Side-chain swaps in a minibinder against Glycine-rich protein 2-like

The site on Glycine-rich protein 2-like posed a mixed chemical problem. Its strands displayed aromatic rings among charged and polar side chains, so a partner had to cover a greasy surface without stranding the charges around it. All structures and binding outcomes here were computer predictions, and none was measured.

Target sequence: MAAERAKGTVKWFNGSKGFGFISPDDGGQDLFVHHSSVKADGFPNLKDGDAVEFTVGTDNDGRAKAIDL

Starting binder sequence: DEEEEDEEEEAREILERFKKNISEIIEKVKEAKRKGKGPEEVKKLLKQVADQLSFLKEFVSEIDDDFSDDVKRAAKEFIEEVIKELEAVVKQ

This is the structural model for those sequences.
Amino acid sequence: MAAERAKGTVKWFNGSKGFGFISPDDGGQDLFVHHSSVKADGFPNLKDGDAVEFTVGTDNDGRAKAIDL
Amino acid sequence: DEEEEDEEEEAREILERFKKNISEIIEKVKEAKRKGKGPEEVKKLLKQVADQLSFLKEFVSEIDDDFSDDVKRAAKEFIEEVIKELEAVVKQ
């Protein structure tokens, strides 16, 4: 079974520090995104307002993240 | 000197974005309480604020060597304000 994919919009992304947040289309919580979670052939230059597809994950502290962008 | 100023300016921008995100969620908490939403909805929103605060604290900690005292102070003050505001909302 393929991993579930979600859609959302980059709420903001700071390219210099390499992180930001995604606003999911379903109205869920904003999801942390780190540049290392962007696929090599994906959208390496995330900008505020970009439409993105991703997998919802969690870190070891239970904080929600967007991965496999 | 120019690198320090750029880093400080960028850190201020990031702080402002965190503040906006967190303030939006806090307004959702207040609205949920006002509308009499169930405790599970409020707890869900409170977790969202806690996660944002956790990421903000991590941000301040990870680039602390490059932060100015002003940005670090502003971030700590905001975190304290959020905690105080959330405590008041929970007690209502």
């Amino acid at each position: 079974m393929a991993a579930e994919r979600a859609k959302g919009t980059v709420k903001w992304f700071n390219g210099s520090k390499g992180f930001g947040f995604i606003s999911p289309d379903d109205g869920g919580q904003d999801l942390f995104v780190h540049h290392s979670s962007v696929k090599a052939d994906g959208f390496p230059n995330l900008k505020d307002g970009d439409a993105v597809e991703f997998t919802v994950g969690t870190d070891n502290d239970g904080r929600a993240k967007a991965i496999d962008l | 000197d120019e690198e320090e100023e750029d880093e400080e300016e960028e850190a201020r921008e990031i702080l402002e974005r965190f503040k906006k995100n967190i303030s939006e969620i806090i307004e959702k908490v207040k609205e949920a309480k006002r509308k009499g939403k169930g405790p599970e909805e409020v707890k869900k929103l409170l977790k969202q604020v806690a996660d944002q605060l956790s990421f903000l604290k991590e941000f301040v900690s990870e680039i602390d060597d490059d932060f100015s005292d002003d940005v670090k102070r502003a971030a700590k003050e905001f975190i304290e304000e959020v905690i105080k505001e959330l405590e008041a909302v929970v007690k209502q």

The 92-residue binder met the target with its first two helices. Each trial applied swaps to the running best, initially this starting design.

Trial 1, Q52T/I83L, changed binder Gln52, which lay against target Phe21, and Ile83, which had no steady target contact. Once the swaps were introduced, predicted binding was neither tighter nor weaker, and they were not kept. Binder Thr52 only grazed the ring and Leu83 made no lasting contact, suggesting that close packing at position 52 was dispensable.

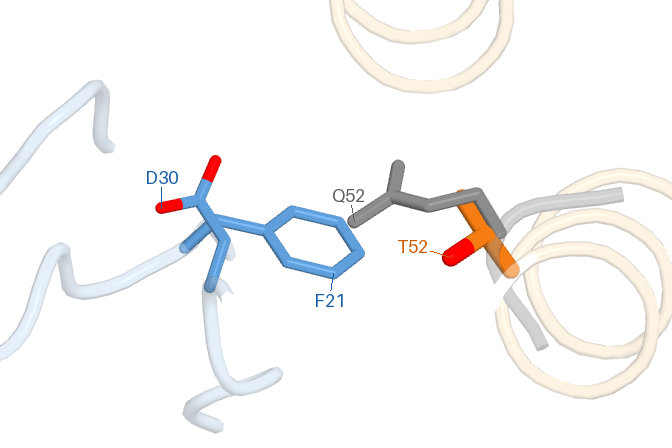
Q52T near target Phe21 and Asp30, with the old side chain gray, the new one orange and target residues blue. These views use one predicted model apiece and draw its polar contacts as dashes; the discussion ignores those that don't recur across predictions.

Trial 2, D51K/S54E/F55W/F59I, altered the second helix. Binder Asp51, Ser54 and Phe55 all touched target Arg63, Phe55 also met target Phe21 and Phe32, and binder Phe59 rested on target Phe19. The swaps rendered the binder far less potent in the prediction, with no reliable pose. A lysine beside the target's arginine may have been repelled, and the aromatic fit may have suffered, but the four effects could not be separated.

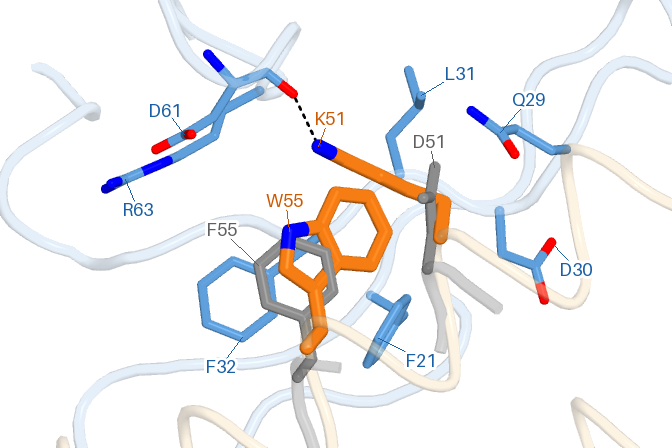
F55W and D51K near target Phe21, Phe32 and Arg63.

Trial 3, F55A/F59L, replaced the same two binder rings, which together covered target Phe19, Phe21 and Phe32. The computed result was a large loss relative to the running best. No dependable complex emerged, plausibly because the smaller side chains left that aromatic surface uncovered.

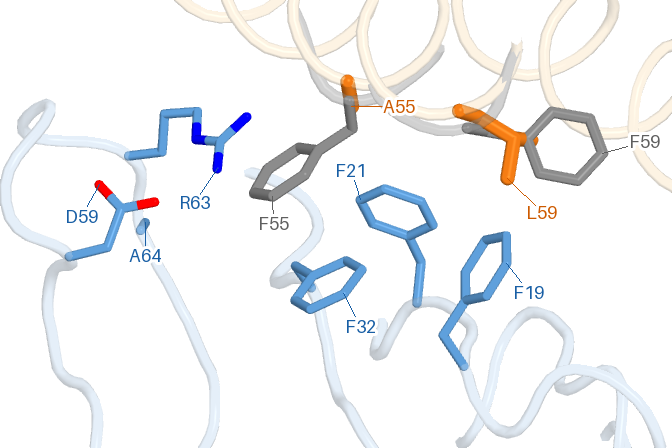
F55A/F59L overlaid on the earlier design's pose, near target Phe19, Phe21 and Phe32.

Trial 4, N21T/E24V, changed binder Asn21, which lay against target Lys11, and Glu24, which formed a salt bridge with it. This variant was predicted to bind far worse and had no settled placement. Valine cannot pair with a charge, and two β-branched residues may also have destabilized the helix.

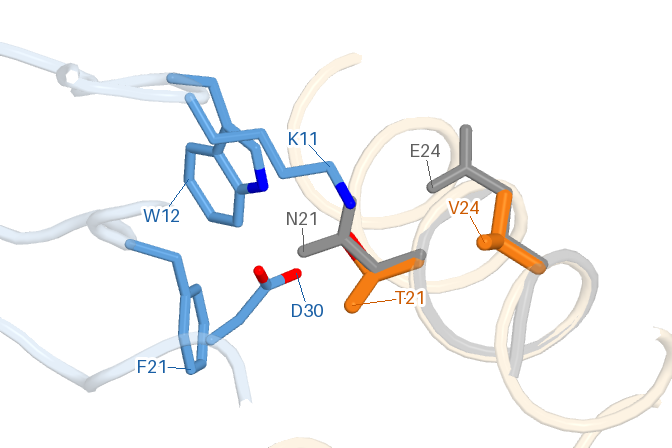
N21T/E24V overlaid on the earlier design's pose, near target Lys11 and Trp12.

Trial 5, R17M/F18Y, involved binder Arg17, which lay on target Trp12 and paired with target Asp48, and binder Phe18, which touched target Trp12, Phe19 and Phe21. The swaps severely impaired modelled binding and left the pose uncertain. Possible causes were the loss of a cation beside the tryptophan and the burial of a hydroxyl among rings.

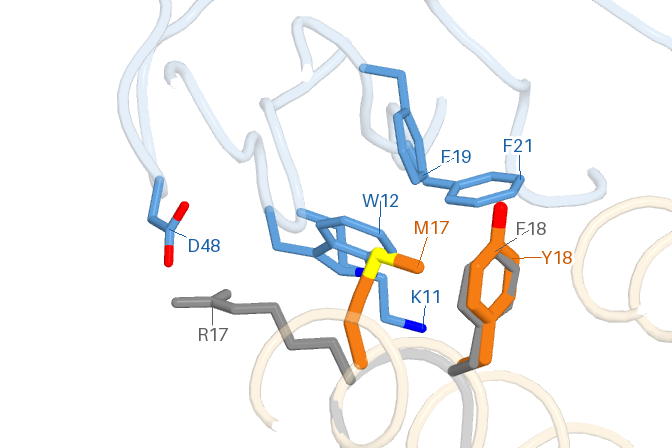
R17M/F18Y overlaid on the earlier design's pose, near target Trp12, Phe19, Phe21 and Asp48.

Trial 6, E10W/Q52N, replaced binder Glu10, hydrogen-bonded to target Asn14 and Ser16, and binder Gln52, next to target Phe21. With these swaps in place, the binder was expected to be much weaker, and it found no convincing pose. Tryptophan probably could not replace the carboxylate's hydrogen bonds, although the asparagine may have contributed.

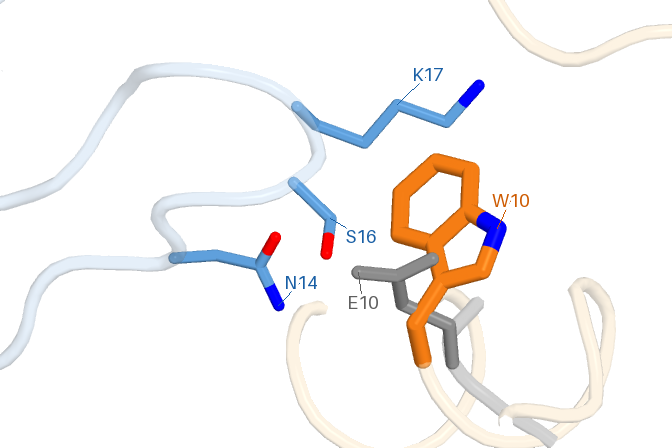
E10W near target Asn14, Ser16 and Lys17.

Trial 7, E58Q/F59Y, changed binder Glu58, salt-bridged to target Arg63, and binder Phe59, on target Phe19. The pair left the binder about equally potent in the prediction and was not kept. Binder Gln58 hydrogen-bonded to the arginine and Tyr59 still covered the ring, so a neutral polar partner and an added hydroxyl seemed tolerable here.

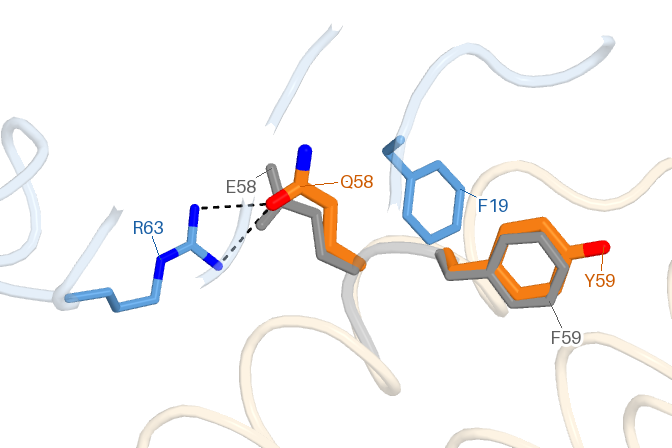
E58Q/F59Y near target Phe19 and Arg63.

Trial 8, D1S/V60L, altered binder Asp1 and Val60, neither in steady contact with the target. Predicted binding showed a gain, and the variant became the running best. The new residues also stayed off the target, but binder Phe59 now reached target Lys17. Leucine may have adjusted the neighboring helix turn, though the contacts did not explain which swap helped.

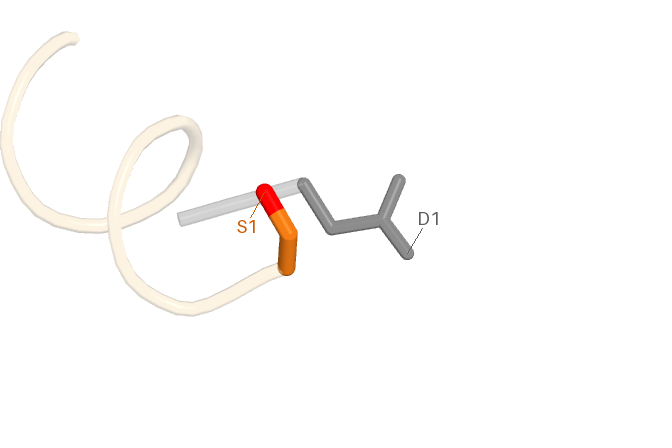
D1S, with no target residue close enough to be drawn.

Trial 9, N21I/E58D, changed binder Asn21, against target Lys11, and binder Glu58, paired with target Arg63. The variant was predicted to bind about the same and was set aside. Binder Ile21 extended its reach to target Trp12 and Phe21, Asp58 kept the salt bridge, and binder Asp51, Gln52 and Ser54 gained hydrogen bonds involving backbone atoms. However, binder Phe18 lost target Trp12 and binder Phe55 lost target Phe21, so gains and losses may have cancelled.

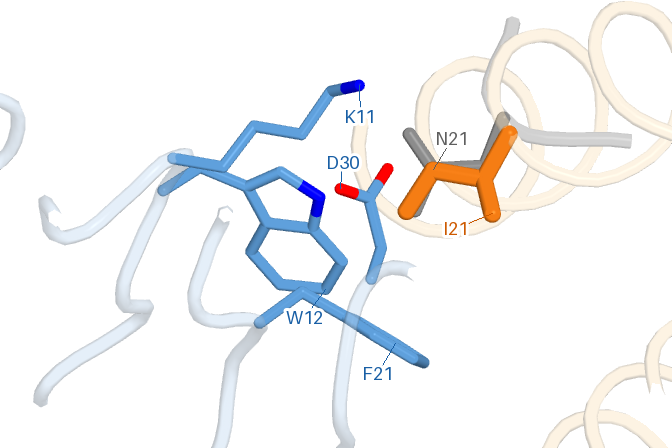
N21I near target Lys11, Trp12 and Phe21.

Trial 10, Q48L/F55N, replaced binder Gln48, against target Gln29, and binder Phe55, against target Phe21, Phe32 and Arg63. The swaps sharply reduced computed binding, and no credible pose remained. A small amide was probably a poor substitute for a ring, though leucine also put a nonpolar group beside a polar loop.

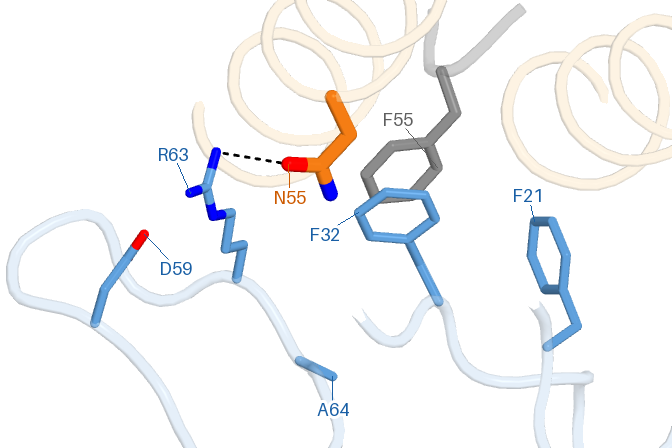
F55N near target Phe21, Phe32 and Arg63.

Trial 11, E10H/N21W, changed binder Glu10, bonded to target Asn14 and Ser16, and binder Asn21, beside target Lys11. Once both were introduced, predicted binding became far weaker and the placement unreliable. Histidine may have broken the hydrogen bonds, or tryptophan may have overfilled a space that had accepted isoleucine.

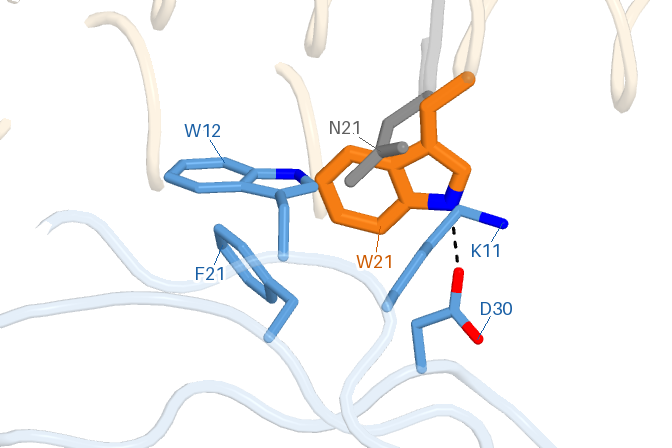
N21W near target Lys11, Trp12 and Phe21.

Trial 12, F55Y/E58D, returned to binder Phe55, on target Phe21, Phe32 and Arg63, and binder Glu58, paired with that arginine. Modelled potency stayed roughly level, and the running best stood. Binder Asp58 retained the salt bridge, while Tyr55 preserved the packing and hydrogen-bonded to target Asp59 and the backbone of target Ala64. Those bonds may only have repaid the cost of taking the hydroxyl out of water.

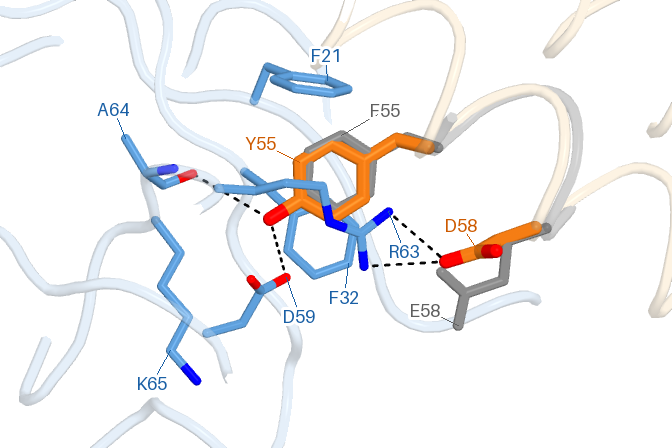
F55Y/E58D near target Phe32, Asp59, Arg63 and Ala64.

Trial 13, D51E/F55T, altered binder Asp51, against target Arg63, and the Phe55 ring beside it. The predicted result was a heavy loss, without a trustworthy pose. Because D51E conserved charge, removal of the ring was the likelier cause.

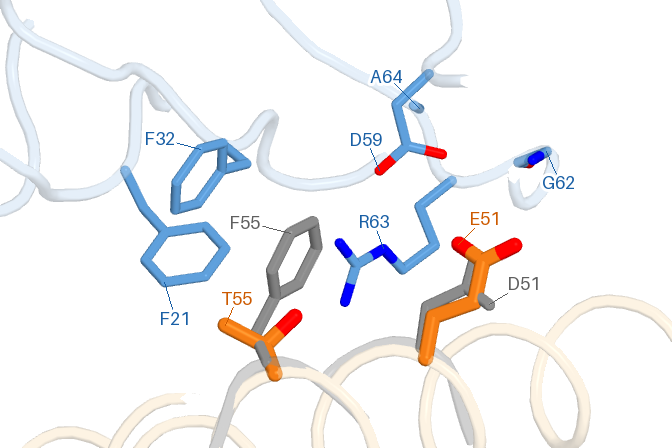
F55T/D51E overlaid on the earlier design's pose, near target Phe21, Phe32 and Arg63.

Trial 14, R17K/N21I, changed binder Arg17, which contacted target Trp12 and Asp48, and binder Asn21, against target Lys11. This variant was predicted to bind better and became the running best. Binder Lys17 stayed on the tryptophan without the salt bridge, and Ile21 touched target Lys11 and Phe21. Binder Asp51 and Gln52 gained bonds to the target backbone at Ala64 and Asp30, respectively, while binder Phe18 and Phe55 shed the same contacts as in trial 9. Isoleucine plausibly suited the aromatic surface, but it had not helped alongside E58D, so the credit belonged to the pair.

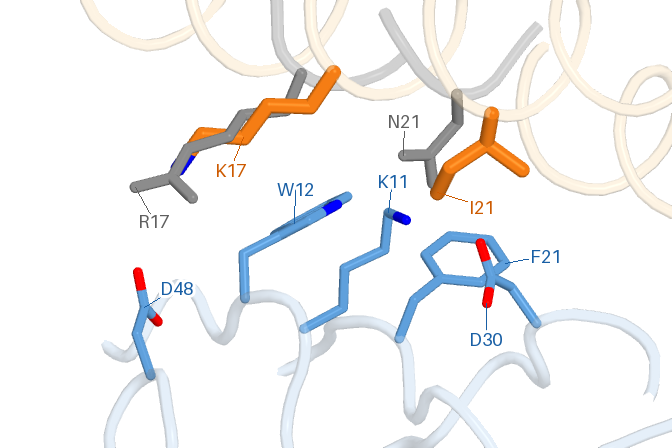
N21I/R17K near target Lys11, Trp12, Phe21 and Asp48.

Trial 15, I14E/S54Q, replaced binder Ile14, nestled against target Asn14, Lys17 and Phe19, and binder Ser54, hydrogen-bonded to target Arg63. The swaps greatly impaired expected binding and left no well-defined complex. Burying a carboxylate against a phenyl ring was probably costly, and glutamine may have been too long to reproduce the serine's bond.

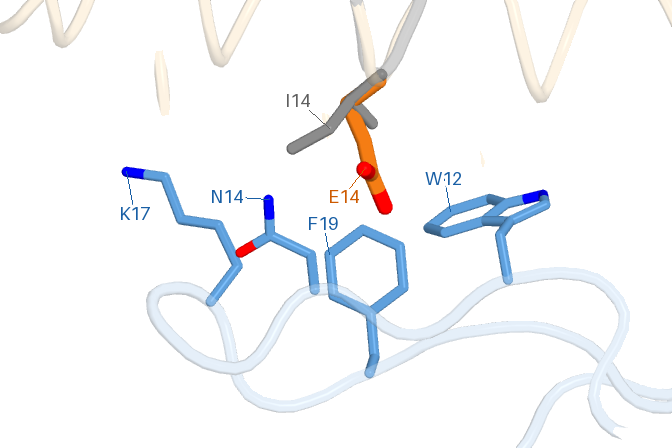
I14E overlaid on the earlier design's pose, near target Asn14, Lys17 and Phe19.

Trial 16, K17M/F55M, changed binder Lys17, on target Trp12, and binder Phe55, now on target Phe32 and Arg63. With both methionines present, the binder was predicted to be far weaker, and its pose was unresolved. Hydrophobicity alone apparently could not replace the cation, the flat ring, or both.

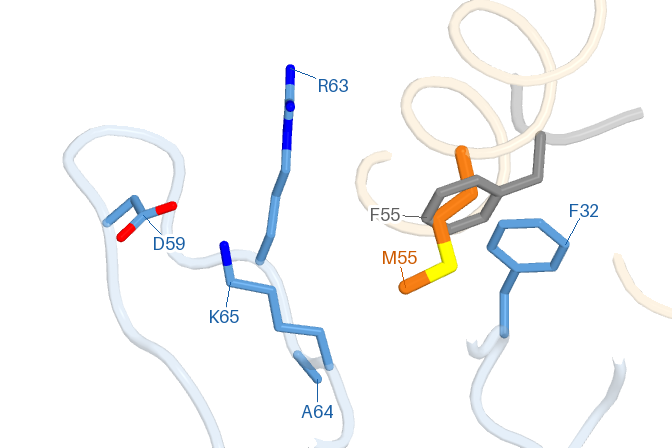
F55M near target Phe32 and Arg63.

Trial 17, E2N/I25V/Q52T/A74E, included one contacting residue, binder Gln52, which touched target Phe21 and bonded to the backbone of target Asp30. The set rendered the binder more potent in the prediction and became the running best. Binder Thr52 kept the ring contact but lost the hydrogen bond, and the other new residues made no steady contact. The contacts did not account for the gain, and Q52T had brought none in trial 1.

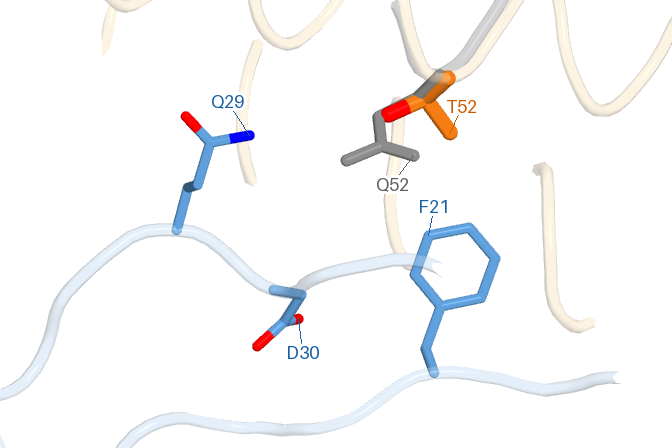
Q52T near target Phe21, Gln29 and Asp30.

Trial 18, D6E/F55Y, altered binder Asp6, which had no steady target contact, and binder Phe55, on target Phe32 and Arg63. The computed result was parity with the running best, which was retained. Binder Tyr55 kept that packing and again bonded to target Asp59 and Ala64. Binder Glu6 stayed clear, Glu7 paired with target Lys17, and the backbone of binder Ser54 bonded to target Arg63. The extra polar contacts again seemed to add little.

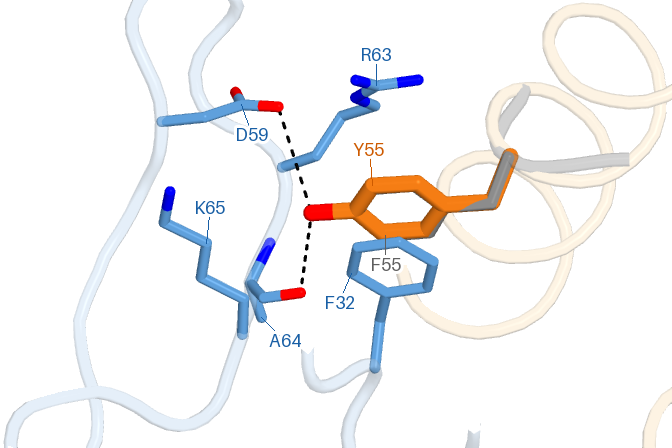
F55Y near target Phe32, Asp59, Arg63 and Ala64.

Trial 19, F55L/E58L, replaced binder Phe55, on target Phe32 and Arg63, and binder Glu58, salt-bridged to that arginine. The variant was predicted to bind worse and was dropped. Binder Leu55 kept both contacts, but Leu58 held none. Binder Asp51 also lost its bond to target Ala64, and binder Thr52 left target Phe21. Losing the ring and the polar partner together probably loosened the second helix's grip.

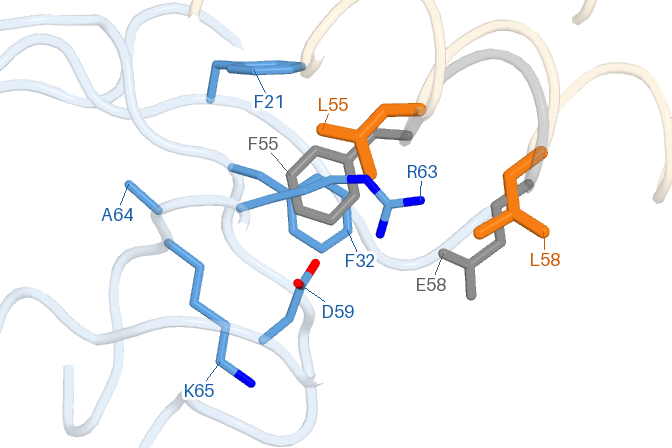
F55L/E58L near target Phe21, Phe32, Arg63 and Ala64.

The overall best came from trial 17 and carried D1S/E2N/R17K/N21I/I25V/Q52T/V60L/A74E. It was predicted to bind far better than the start, with a confidently modelled interface.

Final binder sequence: SNEEEDEEEEAREILEKFKKIISEVIEKVKEAKRKGKGPEEVKKLLKQVADTLSFLKEFLSEIDDDFSDDVKREAKEFIEEVIKELEAVVKQ

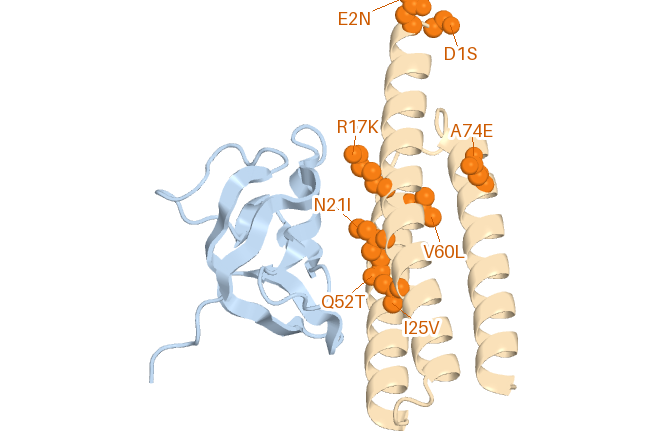
The final complex, with the target pale blue, the binder pale orange and side chains that differ from the start as orange spheres.

The predictions favored nonpolar cover for the target's aromatic face, from binder Ile14, Phe18 and Phe59 on target Phe19, and binder Phe18 and Ile21 on target Phe21. Binder position 55 appeared to need a six-membered ring, phenylalanine or tyrosine, against target Phe32 and Arg63, and position 59 also tolerated tyrosine. Target Trp12 was best served by a positive side chain at binder position 17, with Ile21 alongside.

Around this core, the predictions favored binder Glu10 for target Asn14 and Ser16, binder Glu24 for target Lys11, and binder Asp51, Ser54 and an acid or amide at position 58 for target Arg63. Since swaps always came in groups, the warnings remained inferences. The changes to avoid were charge at binder position 14, methionine at 17, tryptophan at 21, anything but those two rings at 55, and loss of the polar partners at the rim.